# Variants of a minibinder against an archaeal PRC-barrel protein

The target is a PRC-barrel domain-containing protein from Archaea.

Target sequence: MGKFVIAKQLAGKRIITNDGEDLGKLVDITVNESSGKLESLLFEPNLDNPTARKLKREEGLARVPYEAVLAASDHMIIDKKHVGY

Starting binder sequence: QIIFRLRLKGPDDEPEQVAIPLVLADPGGKSPFDQKVFRKILKAIRSSKSPLELYKKLLKIGEEALKNKEVQEEFGKEYKKEVDRVKRLIKKLQ

Computed backbone of the complex, before any changes:
Amino acid sequence: MGKFVIAKQLAGKRIITNDGEDLGKLVDITVNESSGKLESLLFEPNLDNPTARKLKREEGLARVPYEAVLAASDHMIIDKKHVGY
Amino acid sequence: QIIFRLRLKGPDDEPEQVAIPLVLADPGGKSPFDQKVFRKILKAIRSSKSPLELYKKLLKIGEEALKNKEVQEEFGKEYKKEVDRVKRLIKKLQ
């Protein structure tokens, strides 16, 4: 069940909250160099979504912690509780 | 702490970008194996002084990752294609 994916294949996947909000489109991932642990998803925010518009942006990209990820299939499903404003 | 930005899309001719298809992720976060592979890849990127040196290290890392049972059962074909691409890049440079 703990399935690996090729990280490059996550590029461009939609980031959708567990209550169905489309926050945007995955661009990059940040990683802790010492541990190799995934830290954050960097994504292009969906400006049609009010929640996404409120997110802090760095160089045009919003961020959520990787710990927020609940599932990754056709979309990345994240727990809205971990979304910071 | 040092945070590395894994650029998921980029020009395939940049040596560092050759490593990206070999990076494994575990969305469930249950296994240290993906973290181990990634640490080896980062070390190869940081320590290599030429594209050829990097690609040889990446090939070794990828071939070892292909021995992992979960990699083989789930997406060994796809991963092997990426490892074989690195092998072809090495041959092109030699």
């Amino acid at each position: 069940m703990g399935k690996f994916v090729i990280a490059k294949q996550l590029a461009g996947k939609r980031i959708i909250t567990n209550d169905g909000e489309d926050l945007g489109k995955l661009v990059d991932i940040t990683v802790n160099e010492s541990s190799g642990k995934l830290e954050s998803l960097l994504f292009e925010p969906n400006l049609d979504n009010p929640t996404a518009r409120k997110l802090k942006r760095e160089e045009g990209l919003a961020r959520v912690p990787y710990e927020a990820v609940l599932a990754a299939s056709d979309h990345m499903i994240i727990d809205k509780k971990h979304v910071g404003y | 702490q040092i945070i590395f930005r894994l650029r998921l899309k980029g020009p395939d001719d940049e040596p560092e970008q050759v490593a990206i298809p070999l990076v494994l992720a575990d969305p469930g976060g249950k296994s240290p194996f993906d973290q181990k592979v990634f640490r080896k890849i980062l070390k190869a990127i940081r320590s290599s002084k030429s594209p050829l040196e990097l690609y040889k290290k990446l090939l070794k890392i990828g071939e070892e990752a292909l021995k992992n049972k979960e990699v083989q059962e789930e997406f060994g074909k796809e991963y092997k294609k990426e490892v074989d691409r690195v092998k072809r890049l090495i041959k092109k440079l030699q």

All structures and binding effects here are computed predictions, and experiments might show something different.

## Around the target's N-terminal segment

The first variant puts serine in place of the binder's Glu74, in helix 4, and is predicted to bind better. Glutamate lies against target Lys3, whereas serine touches target Gly2 and hydrogen-bonds to the backbone of Lys3 and Phe4. A short hydroxyl side chain probably suits this close approach to the main chain. Ser74 enters the parent sequence, on which the next variant is built.

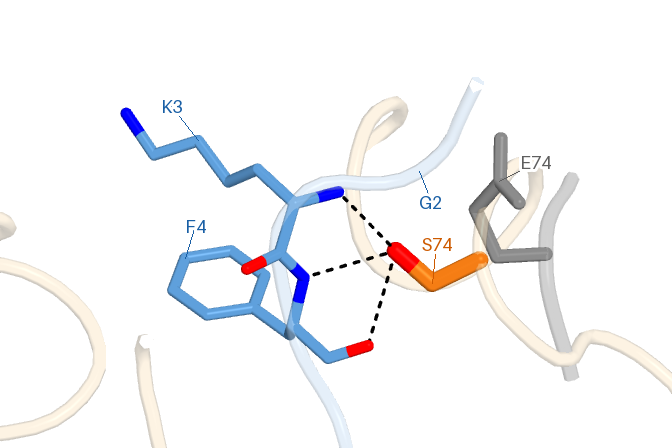
Serine (orange) in place of binder Glu74 (gray), with target Gly2, Lys3 and Phe4 in blue. The close-ups each come from a single predicted structure, whose polar contacts are dashed; the text counts only contacts that most of the models share.

Arginine in place of Leu8 together with threonine in place of Ala25, both in binder loops, ranks far worse. In the parent, Leu8 nestles against target Ala11, Asp28 and Ile29, while Ala25 pairs with the backbone of target Val5 and touches Ala7. The variant cannot be placed reliably on the target, and neither mutation can be blamed alone.

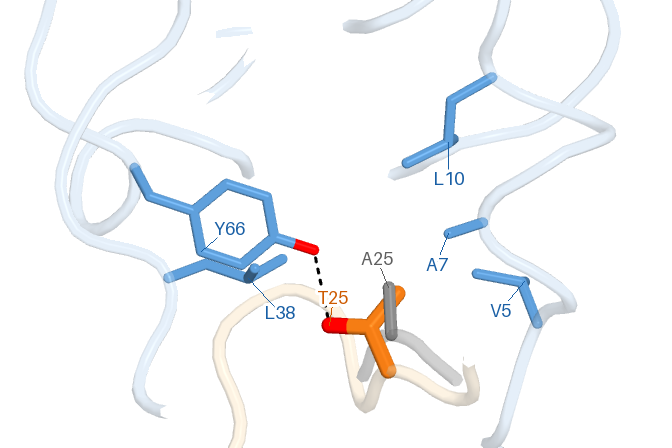
Threonine in place of binder Ala25, near target Val5, Ala7 and Leu38.

Tryptophan in place of the binder's loop residue Ser31 is predicted to be very harmful. Serine rests against target Phe4, but the indole contacts target Lys37 instead. Binder Gln35 loses target Gly36 and Lys37, and binder Asp26 loses its hydrogen bond to target Tyr66, suggesting that the large ring displaces its neighbours.

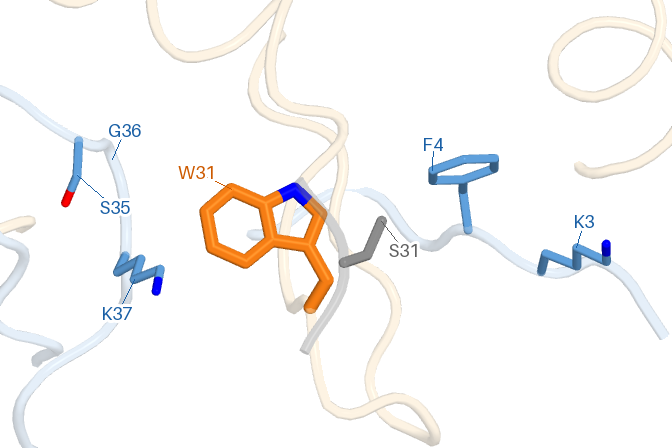
Tryptophan in place of binder Ser31, near target Phe4, Gly36 and Lys37.

## Helix 2 and the paired strand

With tyrosine in place of Phe38, in helix 2, the binder is predicted to bind far worse. The phenyl ring sits against target Val31 and Gly36, where an added hydroxyl may find neither room nor a partner. That is only an inference, since the variant yields no trustworthy arrangement of the complex.

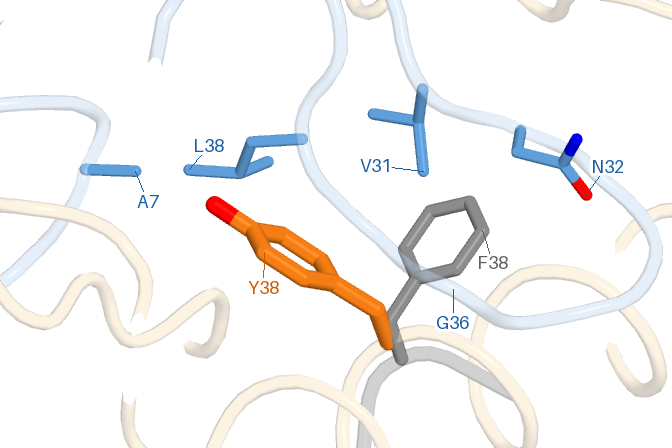
Tyrosine in place of binder Phe38, near target Val31, Gly36 and Leu38.

Arginine in place of Phe4, on the binder's strand, ranks about the same and is not kept. Both residues pair with the backbone of target Val31 and lean on Glu33, to which arginine adds a salt bridge. The cost of taking those charges partly out of water may cancel their attraction.

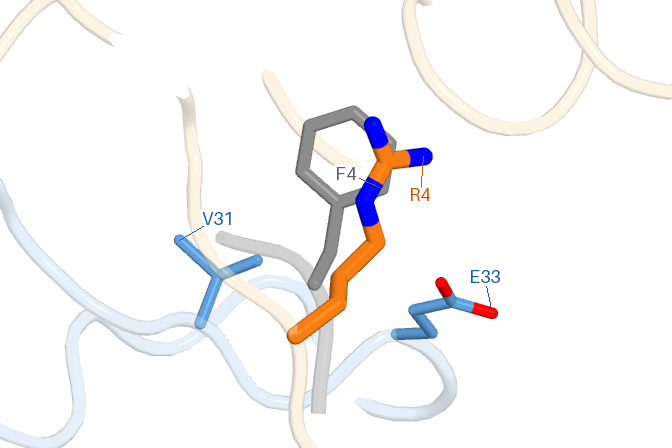
Arginine in place of binder Phe4, beside target Val31 and Glu33.

In helix 2, arginine in place of binder Gln35 is predicted to be harmless but no help, so glutamine stays. Arginine retains the contacts with target Gly36 and Lys37 and extends to Ser35, but its charge finds no acidic partner on this loop.

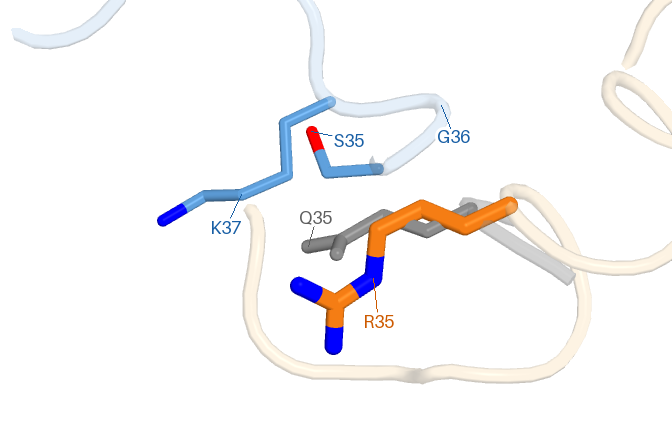
Arginine in place of binder Gln35, with target Ser35, Gly36 and Lys37.

Isoleucine in place of Leu6, on the binder's strand, is predicted to destabilize the complex severely. Either residue makes a backbone hydrogen bond with target Ile29 and fits against Ile29 and Val31, so the contacts do not explain the result. Branching at the beta carbon may be awkward so close to the paired backbones.

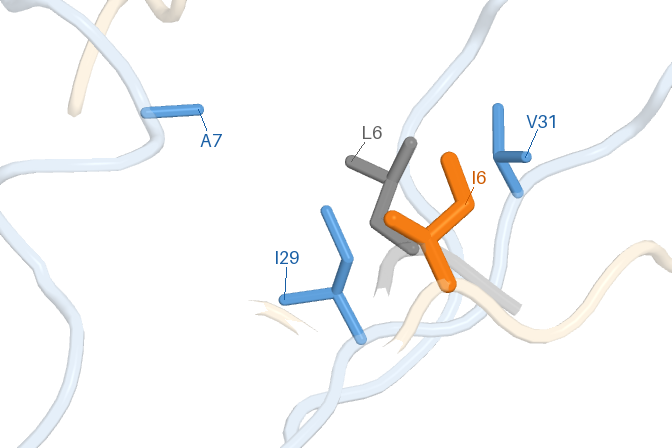
Isoleucine in place of binder Leu6, among target Ala7, Ile29 and Val31.

The variant with glutamate in place of binder Leu42, in helix 2, ranks far worse. Leucine lies against target Glu33, so the mutation brings negative charges together, and the salt bridge from binder Arg46 to that same glutamate disappears. Repulsion is the likely cause.

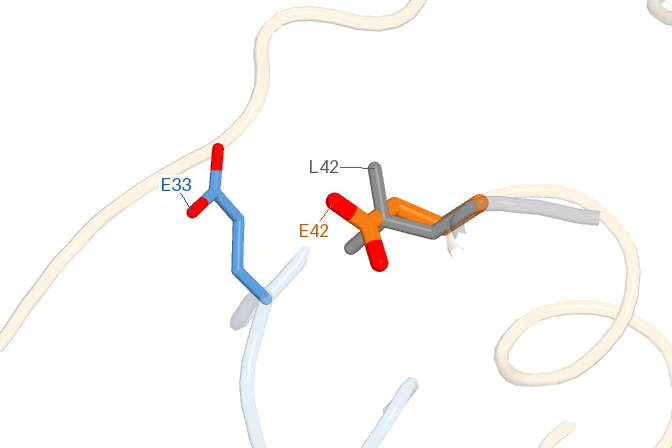
Glutamate in place of binder Leu42, next to target Glu33.

With isoleucine in place of Phe38, the binder is predicted to bind far better. This helix 2 position keeps target Gly36 and exchanges target Val31 for Leu38. Further along the helix, Arg39 now reaches target Ser34 and Arg46 settles against target Glu33. Taken with the tyrosine result, this suggests that a smaller aliphatic side chain lets the helix seat more closely. Ile38 joins the parent sequence.

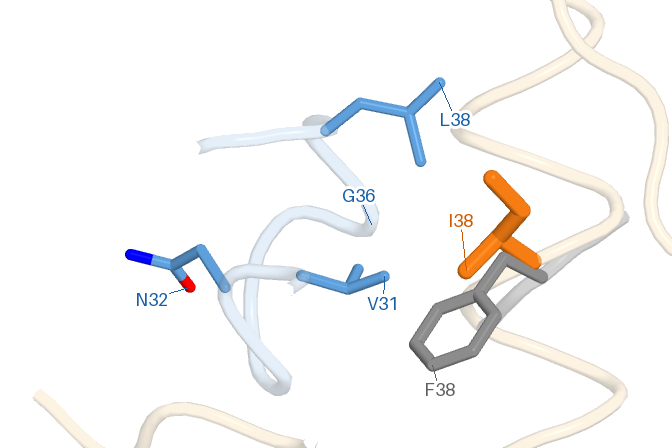
Isoleucine in place of binder Phe38, near target Val31, Gly36 and Leu38.

## Helices 1 and 4

Aspartate in place of the binder's Ile20, in helix 1, is predicted to be very harmful. Isoleucine lies along target Lys8, which aspartate hardly reaches despite its opposite charge. Binder Asp12 gains a salt bridge to that lysine, but binder Leu8 loses its backbone hydrogen bond to it. Lysine has a long hydrocarbon stem, and covering it seems to be the job of position 20.

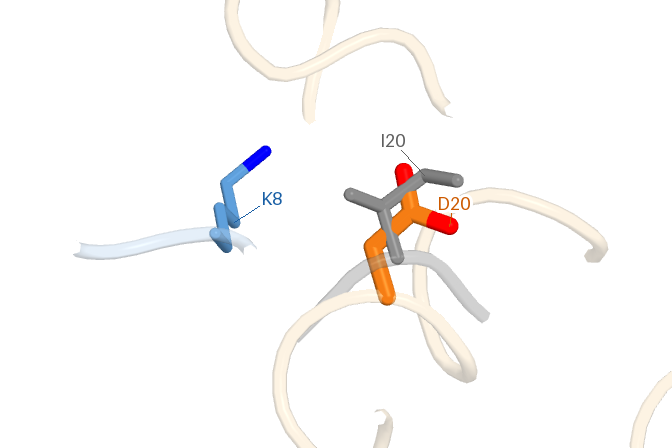
Aspartate in place of binder Ile20, with target Lys8.

Valine in place of binder Phe75, in helix 4, is predicted to stabilize the complex. The ring spans target Phe4, Val5 and Ile6, while valine touches only Val5 and Ile6. Nearby, target Lys3 loses its salt bridge with binder Glu70 and its hydrogen bond with binder Ser74. These losses do not account for a gain, though relief of crowding might. Val75 is carried forward.

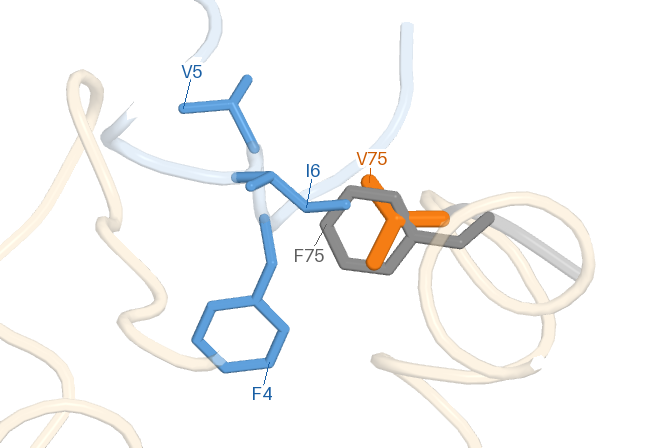
Valine in place of binder Phe75, with target Phe4, Val5 and Ile6.

## The strand and the loop that follows it

On this updated parent sequence, arginine in place of binder Phe4 again leaves the ranking about where it was. The backbone pairing with target Val31 persists, and arginine adds a contact with target Glu33, this time without a salt bridge. The position appears to work mainly through its backbone, and phenylalanine stays.

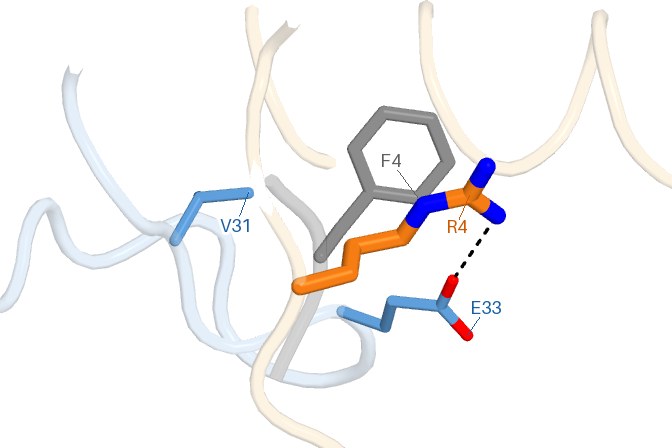
Arginine in place of binder Phe4, with target Val31 and Glu33.

Combining phenylalanine in place of Leu6 on the strand with arginine in place of Phe33 in helix 2 gives a binder that ranks far worse. Position 6 still meets target Ile29 and Val31, and position 33 still meets target Phe4. However, binder Leu8 and Ile20 lose interactions with target Lys8, and binder Lys9 leaves target Ala11. Either extra bulk on the strand or the loss of an aromatic partner for target Phe4 could be responsible.

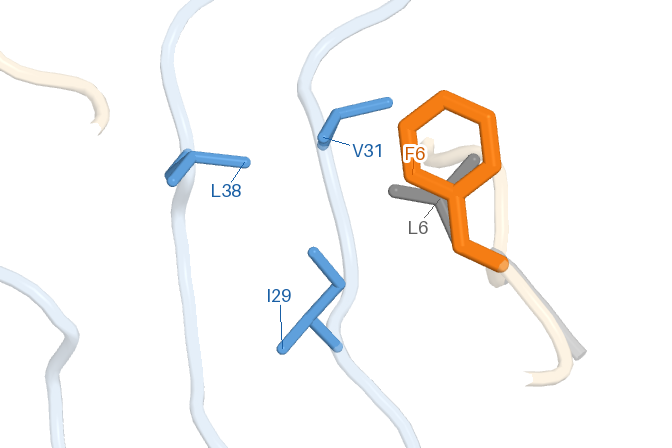
Phenylalanine in place of binder Leu6, among target Ile29, Val31 and Leu38.

Glycine in place of Arg7, just past the binder's strand, is predicted to bind worse. Arginine only grazes target Asp28, and glycine actually gains a backbone hydrogen bond to it, so the contacts offer little explanation. Glycine may loosen the loop, or the arginine's charge may help at a distance.

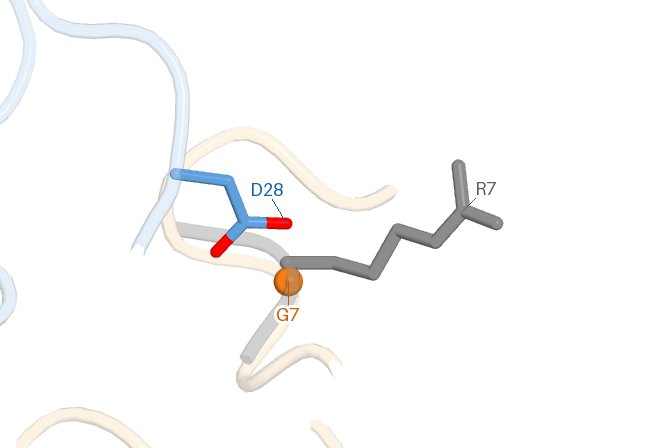
Glycine in place of binder Arg7, beside target Asp28.

Leucine in place of the same Arg7 is predicted to destabilize the complex greatly. Unlike arginine, it reaches well into the interface, meeting target Ala7, Ala11, Asp28 and Ile29. Meanwhile binder Leu8 loses target Ala11 and Ile29, along with its hydrogen bond to Lys8. The new leucine apparently competes for its neighbour's hydrophobic site and rearranges the loop.

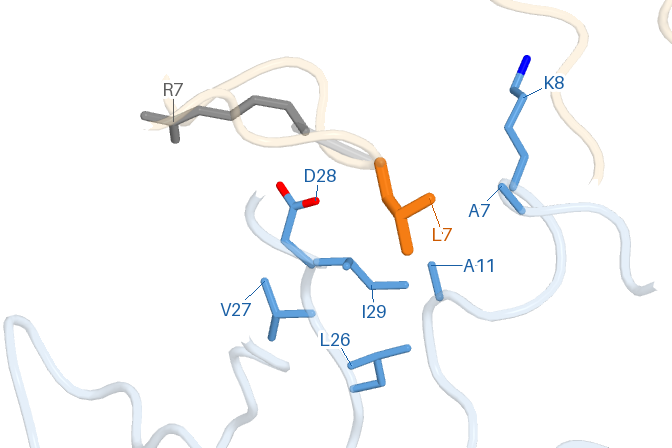
Leucine in place of binder Arg7, near target Ala7, Ala11, Asp28 and Ile29.

## From target Phe4 to the patch around Leu38

Tryptophan in place of the binder's loop residue Leu24 ranks worse. Both side chains touch target Phe4, but with tryptophan present, binder Phe33 and Asp34 no longer do. The indole probably keeps helix 2 away from a ring that several binder segments otherwise share.

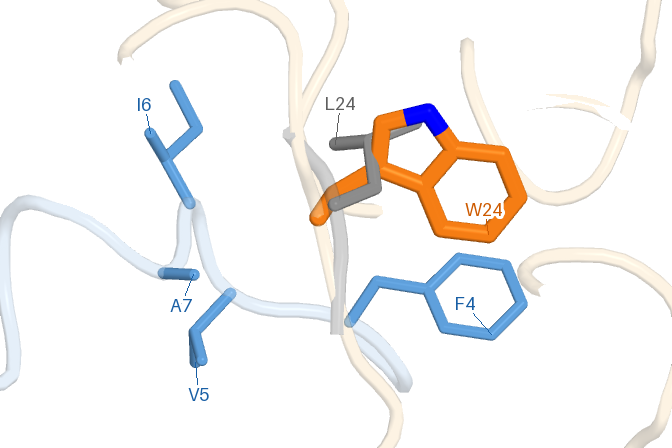
Tryptophan in place of binder Leu24, along target Phe4, Val5, Ile6 and Ala7.

One residue along, valine in place of binder Ala25 is predicted to be harmless, with no real gain, and is not retained. It preserves the backbone pairing with target Val5 and reaches target Leu38. Binder Ile38 in turn moves from that leucine to target Val31, so the packing seems merely redistributed.

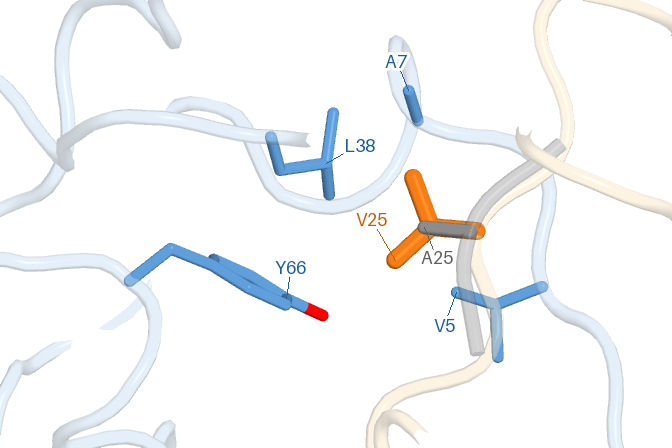
Valine in place of binder Ala25, near target Val5, Ala7, Leu38 and Tyr66.

Serine in place of Pro21 in binder helix 1, together with valine in place of Asp34 in helix 2, is predicted to be helpful. Proline rests on target Lys8, whereas serine only brushes Ile6 and Lys8, and binder Leu8 gains packing against target Ala7 and Lys8. Valine, like aspartate, contacts target Phe4. A nonpolar neighbour may suit that ring, and removing proline may relax helix 1, but the effects cannot be separated. Both mutations pass into the parent sequence.

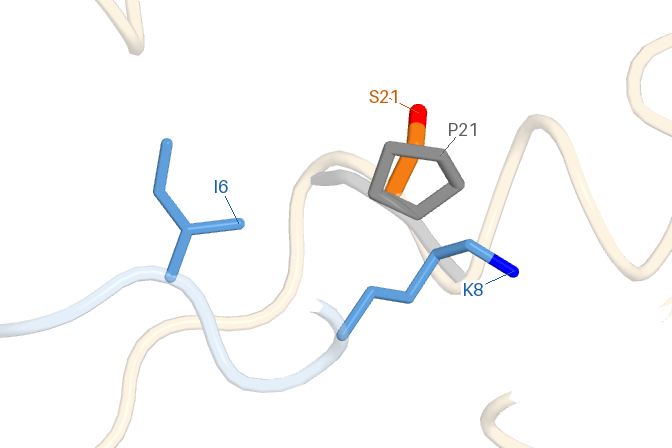
Serine in place of binder Pro21, with target Ile6 and Lys8.

Methionine in place of Leu6, on the binder's strand, is predicted to bind about equally well, and leucine is retained. Methionine keeps the backbone bond to target Ile29 and the packing against Ile29 and Val31. Like leucine, it is unbranched at the beta carbon and has no ring, which may be why it fits.

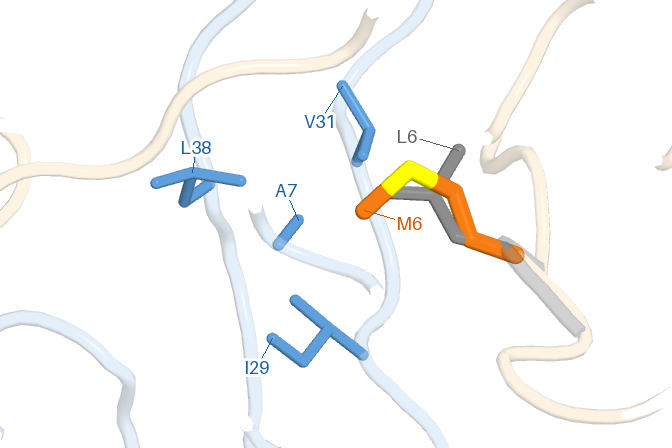
Methionine in place of binder Leu6, among target Ala7, Ile29, Val31 and Leu38.

## The interface as a whole

The best design carries Ser21, Val34, Ile38, Ser74 and Val75. It ranks far better than the start, and its interface is predicted with confidence.

Final binder sequence: QIIFRLRLKGPDDEPEQVAISLVLADPGGKSPFVQKVIRKILKAIRSSKSPLELYKKLLKIGEEALKNKEVQESVGKEYKKEVDRVKRLIKKLQ

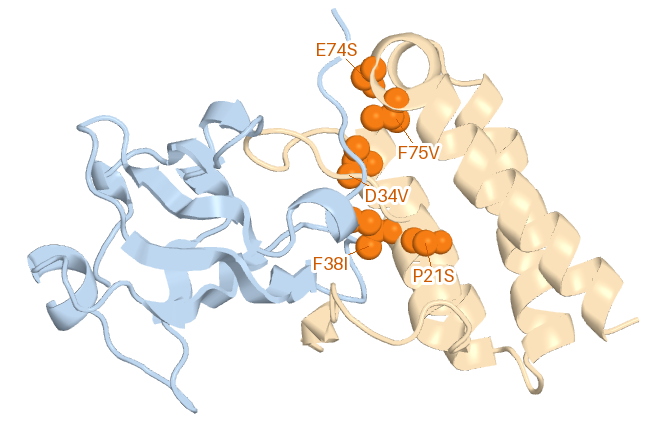
The final complex, with the target pale blue, the binder pale orange and side chains that differ from the start as orange spheres.

The predictions favor a binder anchored by backbone hydrogen bonds: binder residues 2, 4 and 6 pair with target Glu33, Val31 and Ile29, and binder residues 23 and 25 with target Ala7 and Val5. Within that frame, position 4 accepts phenylalanine or arginine and position 25 alanine or valine, while position 6 wants leucine or methionine. Arginine is preferred at 7, leaving binder Leu8 to occupy the patch at target Ala11 and Ile29.

On the binder's helices, they favor moderately sized nonpolar side chains: isoleucine at 38 against target Gly36 and Leu38, isoleucine at 20 along target Lys8, valine at 75 by target Val5 and Ile6, and leucine at 42 beside the salt bridge from Arg46 to target Glu33. Serine at 74 suits the target's N-terminal backbone, and Ser21 and Val34 are supported only as a pair.

They disfavor tryptophan at binder positions 24 and 31, where the space around target Phe4 is already shared, as well as aromatic rings at 38, isoleucine at 6, glycine or leucine at 7, and acidic side chains at 20 or 42.